# A nanobody against a bacterial cyclic nucleotide-binding domain protein

Target sequence: MSELARIETVVFLQSVDVFSYCKAEEVLRIAAIAQERSVAAGEKIYSANEPAEAMFCVVRGSVKVEPGNGETKIVGPLATFGGVDILRSRLRTTSATAETDTLLLAIESDDLFDLLSNNIEIVKALFRHLIERFQHE

Starting nanobody: QVQLQESGGGLVQPGGSLRLSCAASGFTEPPQVARWYRQAPGEEREFVAFIIVDLGITNYADSVKGRFTISRDNGKNTLYLQMNSLKPEDTAVYFCVASSRTTPRSWGQGTQVTVSS

A model of the two together, with the target as the first chain:
Amino acid sequence: MSELARIETVVFLQSVDVFSYCKAEEVLRIAAIAQERSVAAGEKIYSANEPAEAMFCVVRGSVKVEPGNGETKIVGPLATFGGVDILRSRLRTTSATAETDTLLLAIESDDLFDLLSNNIEIVKALFRHLIERFQHE
Amino acid sequence: QVQLQESGGGLVQPGGSLRLSCAASGFTEPPQVARWYRQAPGEEREFVAFIIVDLGITNYADSVKGRFTISRDNGKNTLYLQMNSLKPEDTAVYFCVASSRTTPRSWGQGTQVTVSS
């Protein structure tokens, strides 16, 4: 049973930084491929060297992302994680574990890329986010 | 427990048509995304068709565009692949794949399509 109504998912995703330049209709399409994942405190979401098949947004709770090459990070609501791995490589470079009972939205890589292949405006919005992030670092 | 069952495969002559069906059961939410893949002997699995069910947004491999149509049954958990103008290179096992808002993707067992004179 879904914990979020479709509209709640859309409203949440509109606030996620990665999607901040997407129009409402584009966010609706992203919401249509997003899956809810409930994870209990202490459960692994993925381990290093596993195939990278999804990116995640935190709806509530917190996730500890442990290094391949960096400091441990705590990821909370509105943040995303695991997206770099699906763009760079086929394997996870970090491990991710729920610190608290956590609700995630998962976007599977195949679904994302198929959506992008039919939706240049989403691709443009994602690149715009990356450019703005680069300029403000 | 999610189950996907393909049907409608068989032997058909070049230029013929087949309609594959995929019956979905065990989803607690209606399927959100569905796909067909195919695999010929000795080859890697190949994407065929994709649908975002609620939005009716579709995508097709270039090799099947204009010949194949992915669709769903109104009010039922059945997905279809209408295959027209079939060619020998369409010979493969066809797999249905689906996921929902709360259930990760699940695979069917596949149905054989053979296009031969």

The site spans the target's N-terminus, the stretch from R29 to E36, and an acidic patch (E108, D110, D111, D114) leading to S117 and N118. Structures and outcomes alike are computed, not measured, with each effect coming from a comparison of predicted interfaces.

Numbering runs sequentially along each chain, not by an antibody scheme. Replacements are always in the nanobody, and each design is compared with the parent, the best so far.

## The acidic patch and its surroundings

What do Q32->F, F50->Y, P104->L and R105->H do together? Q32 hydrogen-bonds to the backbone of target A32 and A34, F50 touches target D114, P104 touches target R37, and R105 pairs with target E108, D110 and D111. The design ranks far lower, with no reliable pose. Lost polar contacts may contribute, but no replacement is isolated.

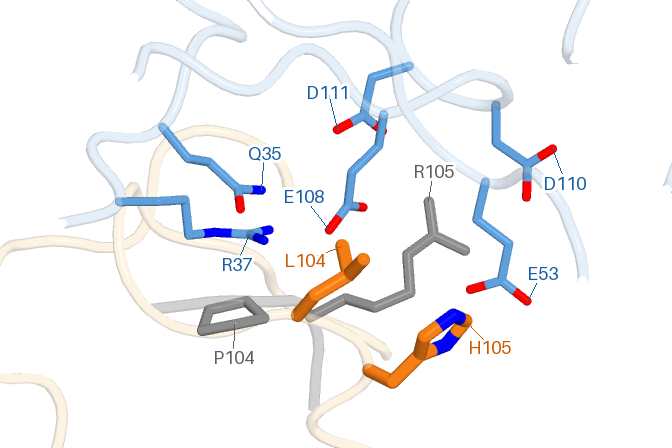
R105->H and P104->L overlaid on the parent's pose near target R37, E108, D110 and D111, with old side chains gray, new ones orange and target residues blue. In every panel, a dashed line is a polar contact in that particular model; the text follows the consensus of the predictions, so the two can differ.

How does I52->F fare, where isoleucine rests against target I33? It ranks higher and becomes the parent. The ring keeps I33 and reaches target D111, D114 and L115, while Q32 loses target A32 and I57 shifts from target R29 to N118. Broader packing plausibly explains the gain.

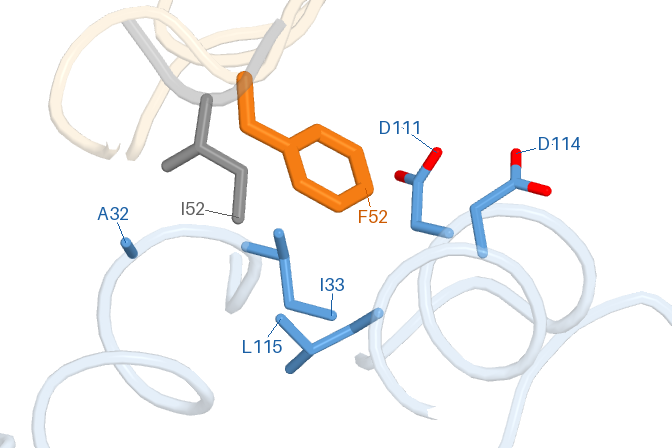
I52->F beside target I33, D111, D114 and L115.

What about R105->K, given arginine's salt bridges to target E108, D110 and D111? The design ranks about level, so the parent stays. Lysine only packs against E108, suggesting that those bridges are dispensable here.

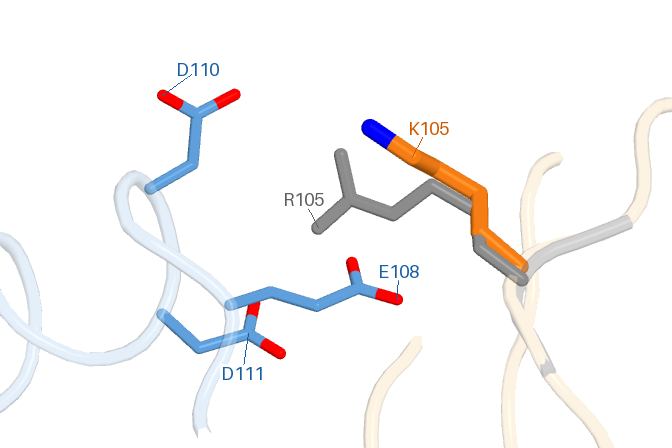
R105->K near target E108, D110 and D111.

## The central stretch and the flanks

S99 hydrogen-bonds to target Q35, so what follows from S99->G? The design is far inferior by the score, and its placement is uncertain. Glycine removes the hydroxyl and may also loosen the base of CDR3.

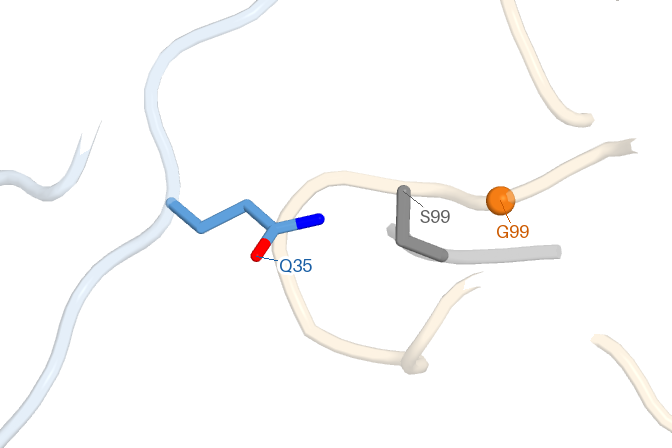
S99->G near target Q35.

How does I57->E compare, where isoleucine lies against target N118? It ranks far lower and has no dependable pose. An extra negative charge may be unwelcome near the acidic patch.

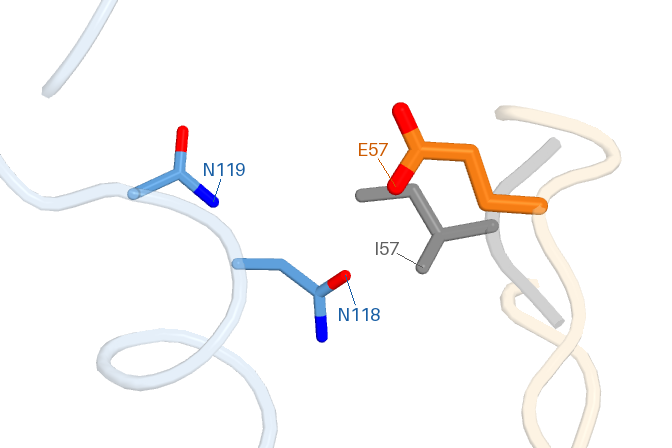
I57->E overlaid on the parent's pose near target N118 and N119.

What comes of Q32->L, V33->K, S100->A and R105->G? Q32 bonds to the target's A34 backbone, V33 touches target I33 and D111, S100 grazes target Q35, and R105 bridges to the acidic patch. The combination ranks far lower, without a credible pose. Leucine cannot make side-chain hydrogen bonds and lysine puts a charge beside I33, but either is only a possible cause.

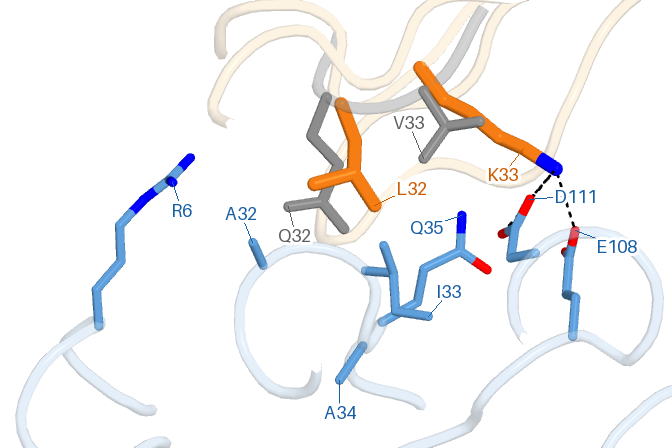
Q32->L and V33->K near target A32, I33, A34 and D111.

What does R101->Y do? Arginine hydrogen-bonds to target S2 and the L4 backbone, pairs with target E36, and lies against the like-charged target R6. By the score the design is far inferior, and no pose is trustworthy. Arginine's polar network apparently outweighs any repulsion from R6.

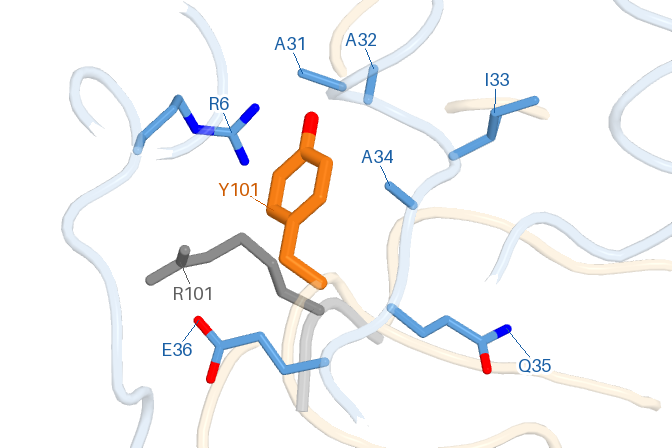
R101->Y overlaid on the parent's pose near target R6 and E36.

How do T28->V, R35->P, F52->M and R105->K fare? T28 brushes target M1, R35 forms salt bridges with target D110, D111 and D114, F52 packs between target I33 and L115, and R105 pairs with the acidic patch. The design ranks far lower and finds no convincing placement. Proline at 35 is a suspect, since it removes a charge and can distort a strand.

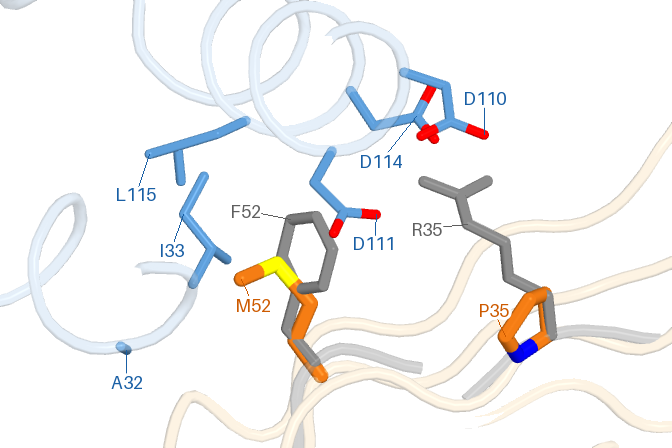
F52->M and R35->P overlaid on the parent's pose near target I33, D110, D111 and D114.

What happens with F50->M, F52->Q, L55->M and S99->N? In order, the old residues touch target D114, the I33 and L115 surface, R29 and A32, and Q35. This design ranks lower, though it keeps a pose. M50 still meets D114, Q52 trades the ring's contacts for packing and a backbone bond at target A32, M55 retains only R29, and N99 touches Q35 without a hydrogen bond. Reduced nonpolar packing may be the cost.

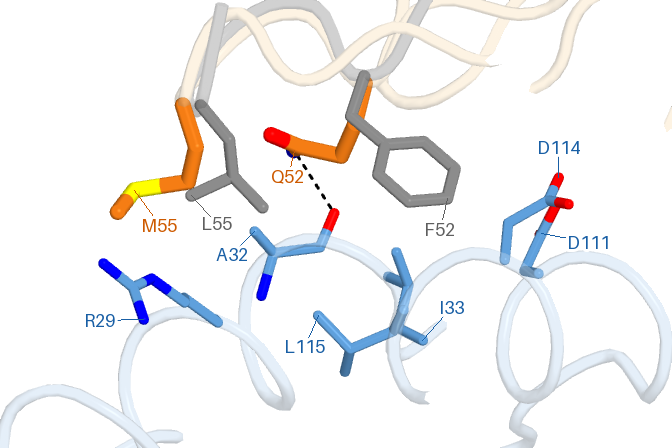
F52->Q and L55->M near target R29, A32, I33 and L115.

## Around the target's N-terminus

What is the effect of Q32->L, D54->R, S99->Q and R105->Y? Q32 bonds to target A34, D54 pairs with target R6, S99 bonds to target Q35, and R105 meets the acidic patch. The result is far inferior by the score, with its pose unresolved. Several polar partnerships change at once, so the cause is unclear.

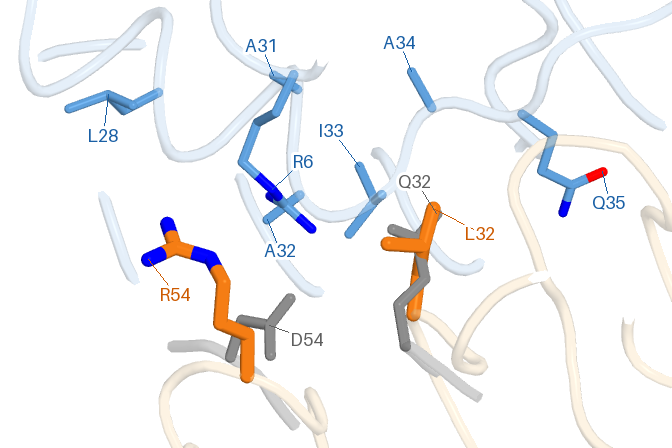
Q32->L and D54->R overlaid on the parent's pose near target R6, A32 and A34.

Where do Q32->S, F52->L, R101->K and R105->P place a design? The old residues engage, respectively, target I33 and A34, the I33 and L115 surface, S2 and E36, and the acidic patch. It ranks far lower, with no reliable pose. Shorter side chains may miss their partners, and proline may reshape CDR3.

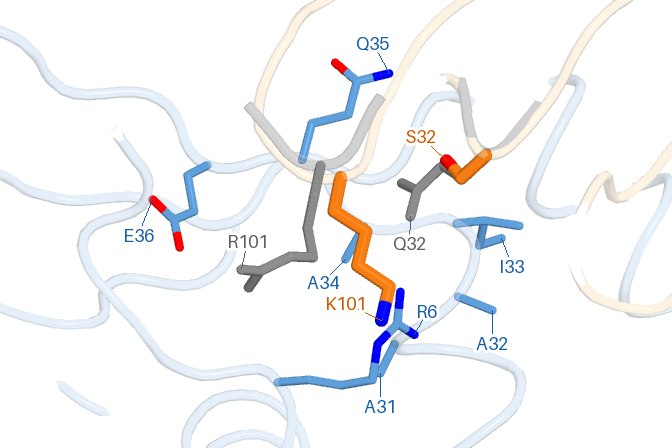
R101->K and Q32->S overlaid on the parent's pose near target R6, A34 and E36.

How does R101->W compare, given arginine's bonds to target S2, L4 and E36? It ranks far lower and cannot be placed with confidence. As with tyrosine, a ring seems unable to replace a flexible, charged hydrogen-bond donor.

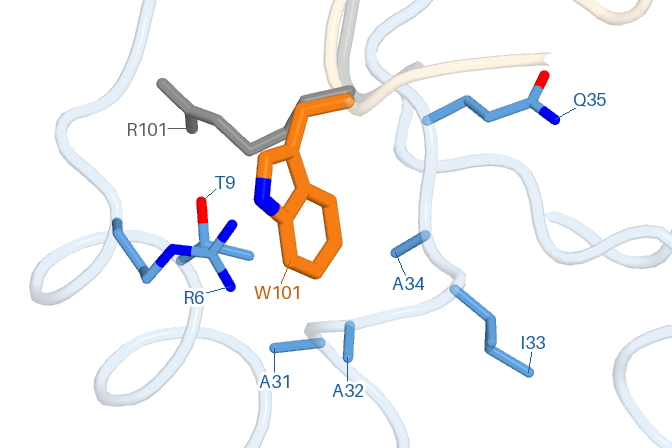
R101->W overlaid on the parent's pose near target R6, T9 and A34.

What does S99->D make of serine's hydrogen bond to target Q35? The design is far inferior by the score and lacks a dependable pose. Since uncharged asparagine kept a pose in an earlier combination, repulsion from nearby target E108 and D111 is plausible.

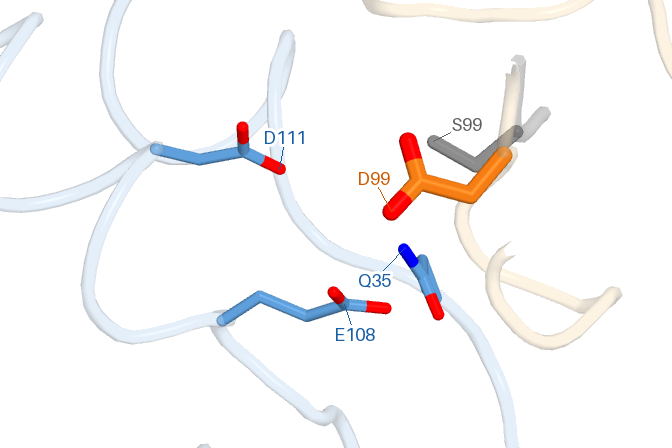
S99->D overlaid on the parent's pose near target Q35, E108 and D111.

What do T28->V, F50->Y, L55->P and R101->K yield? T28 skims target M1, F50 touches target D114, L55 lies on target R29 and A32, and R101 bonds to target S2, L4 and E36. They rank far lower, leaving the placement uncertain. Lysine offers fewer hydrogen bonds than arginine, though proline in CDR2 could matter as much.

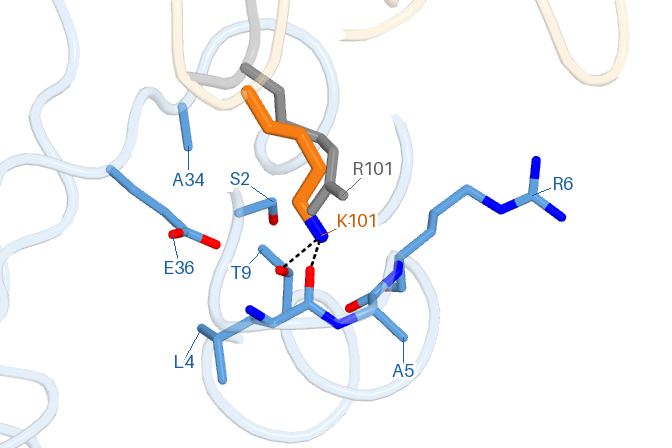
R101->K near target S2, L4, R6 and E36.

How does D54->R fare alone, where aspartate pairs with target R6? It ranks far lower, with no credible pose. The likely reason is that an attraction becomes a repulsion between two arginines.

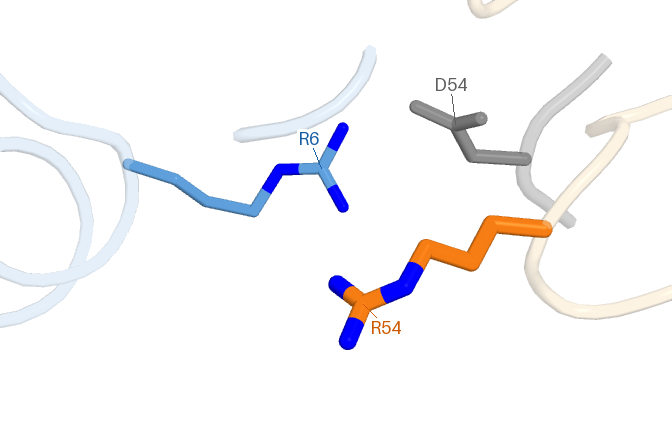
D54->R near target R6.

## CDR2 and CDR3 across the acidic patch

What follows from A34->G, F52->I, T103->N and R105->K? The nanobody's A34 has no steady partner, F52 touches target I33, D111, D114 and L115, T103 grazes target Q35, and R105 bridges to three target acids. The design is superior by the score and becomes the parent.

G34 still has no steady contact, I52 touches only I33, N103 grazes Q35, and K105 pairs with E108 alone. Elsewhere, F50 gains target D111, Q32 regains its bond to target A32, and I57 returns from target N118 to R29. These contacts do not clearly explain the gain. Isoleucine ranked below phenylalanine earlier and lysine alone was neutral, so G34 or N103 may help, but neither is tested separately.

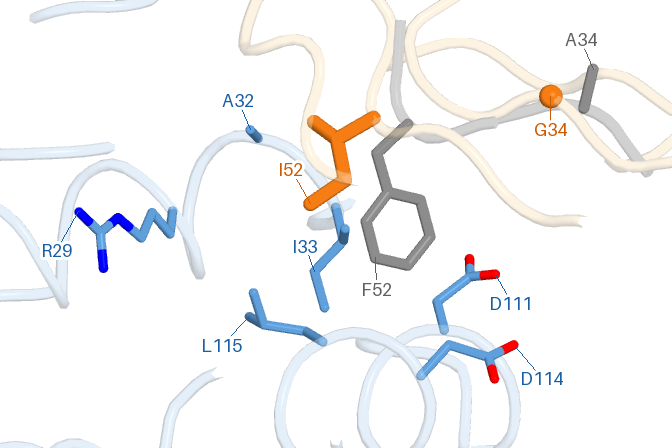
F52->I and A34->G near target I33, D111, D114 and L115.

What do F50->L, N59->Y, S99->N and K105->E do to this parent? F50 touches target D111 and D114, N59 hydrogen-bonds to target D114, S117 and N118, S99 now just skims target Q35, and K105 pairs with target E108. The design ranks far lower, with no trustworthy pose. Losing N59's bonds or facing E108 with an acid could each contribute.

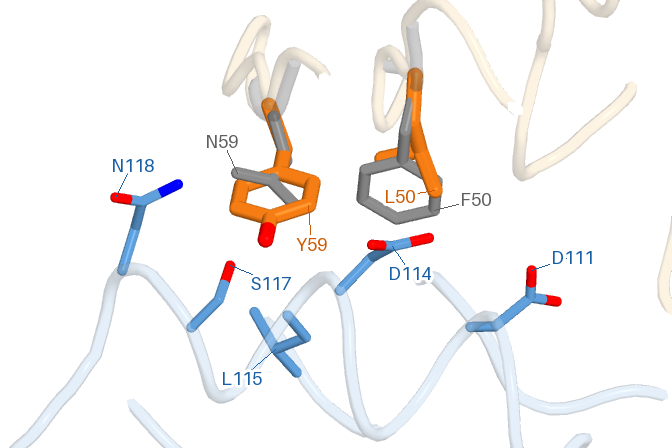
N59->Y and F50->L overlaid on the parent's pose near target D114, S117 and N118.

## What this target wants

The best design carries A34->G, T103->N and R105->K, with position 52 back at isoleucine. It ranks far higher than the start, and its interface is confidently predicted.

Its sequence: QVQLQESGGGLVQPGGSLRLSCAASGFTEPPQVGRWYRQAPGEEREFVAFIIVDLGITNYADSVKGRFTISRDNGKNTLYLQMNSLKPEDTAVYFCVASSRTNPKSWGQGTQVTVSS

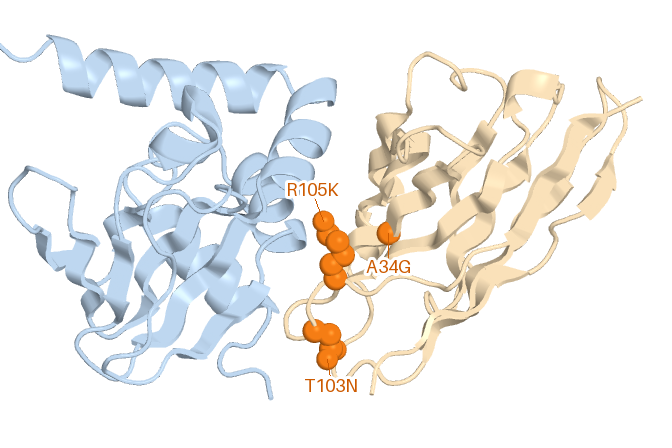
The whole final complex, with the target pale blue, the nanobody pale orange and side chains that differ from the start as orange spheres.

The predictions favor complementary charges: D54 against target R6, R35 against target D111 and D114, and lysine or arginine at 105 toward target E108. They favor arginine at 101 for the target's N-terminus and small, polar serine at 99. Q32 and N59 supply hydrogen bonds, although they, like R35, are only replaced in combinations.

The modelled packing comes from nonpolar V33, F50, L55, I57 and isoleucine or phenylalanine at 52, covering target R29, A32, I33 and the edge of the acidic patch. Single replacements argue against acids at 57 or 99, glycine at 99, arginine at 54, and tyrosine or tryptophan at 101.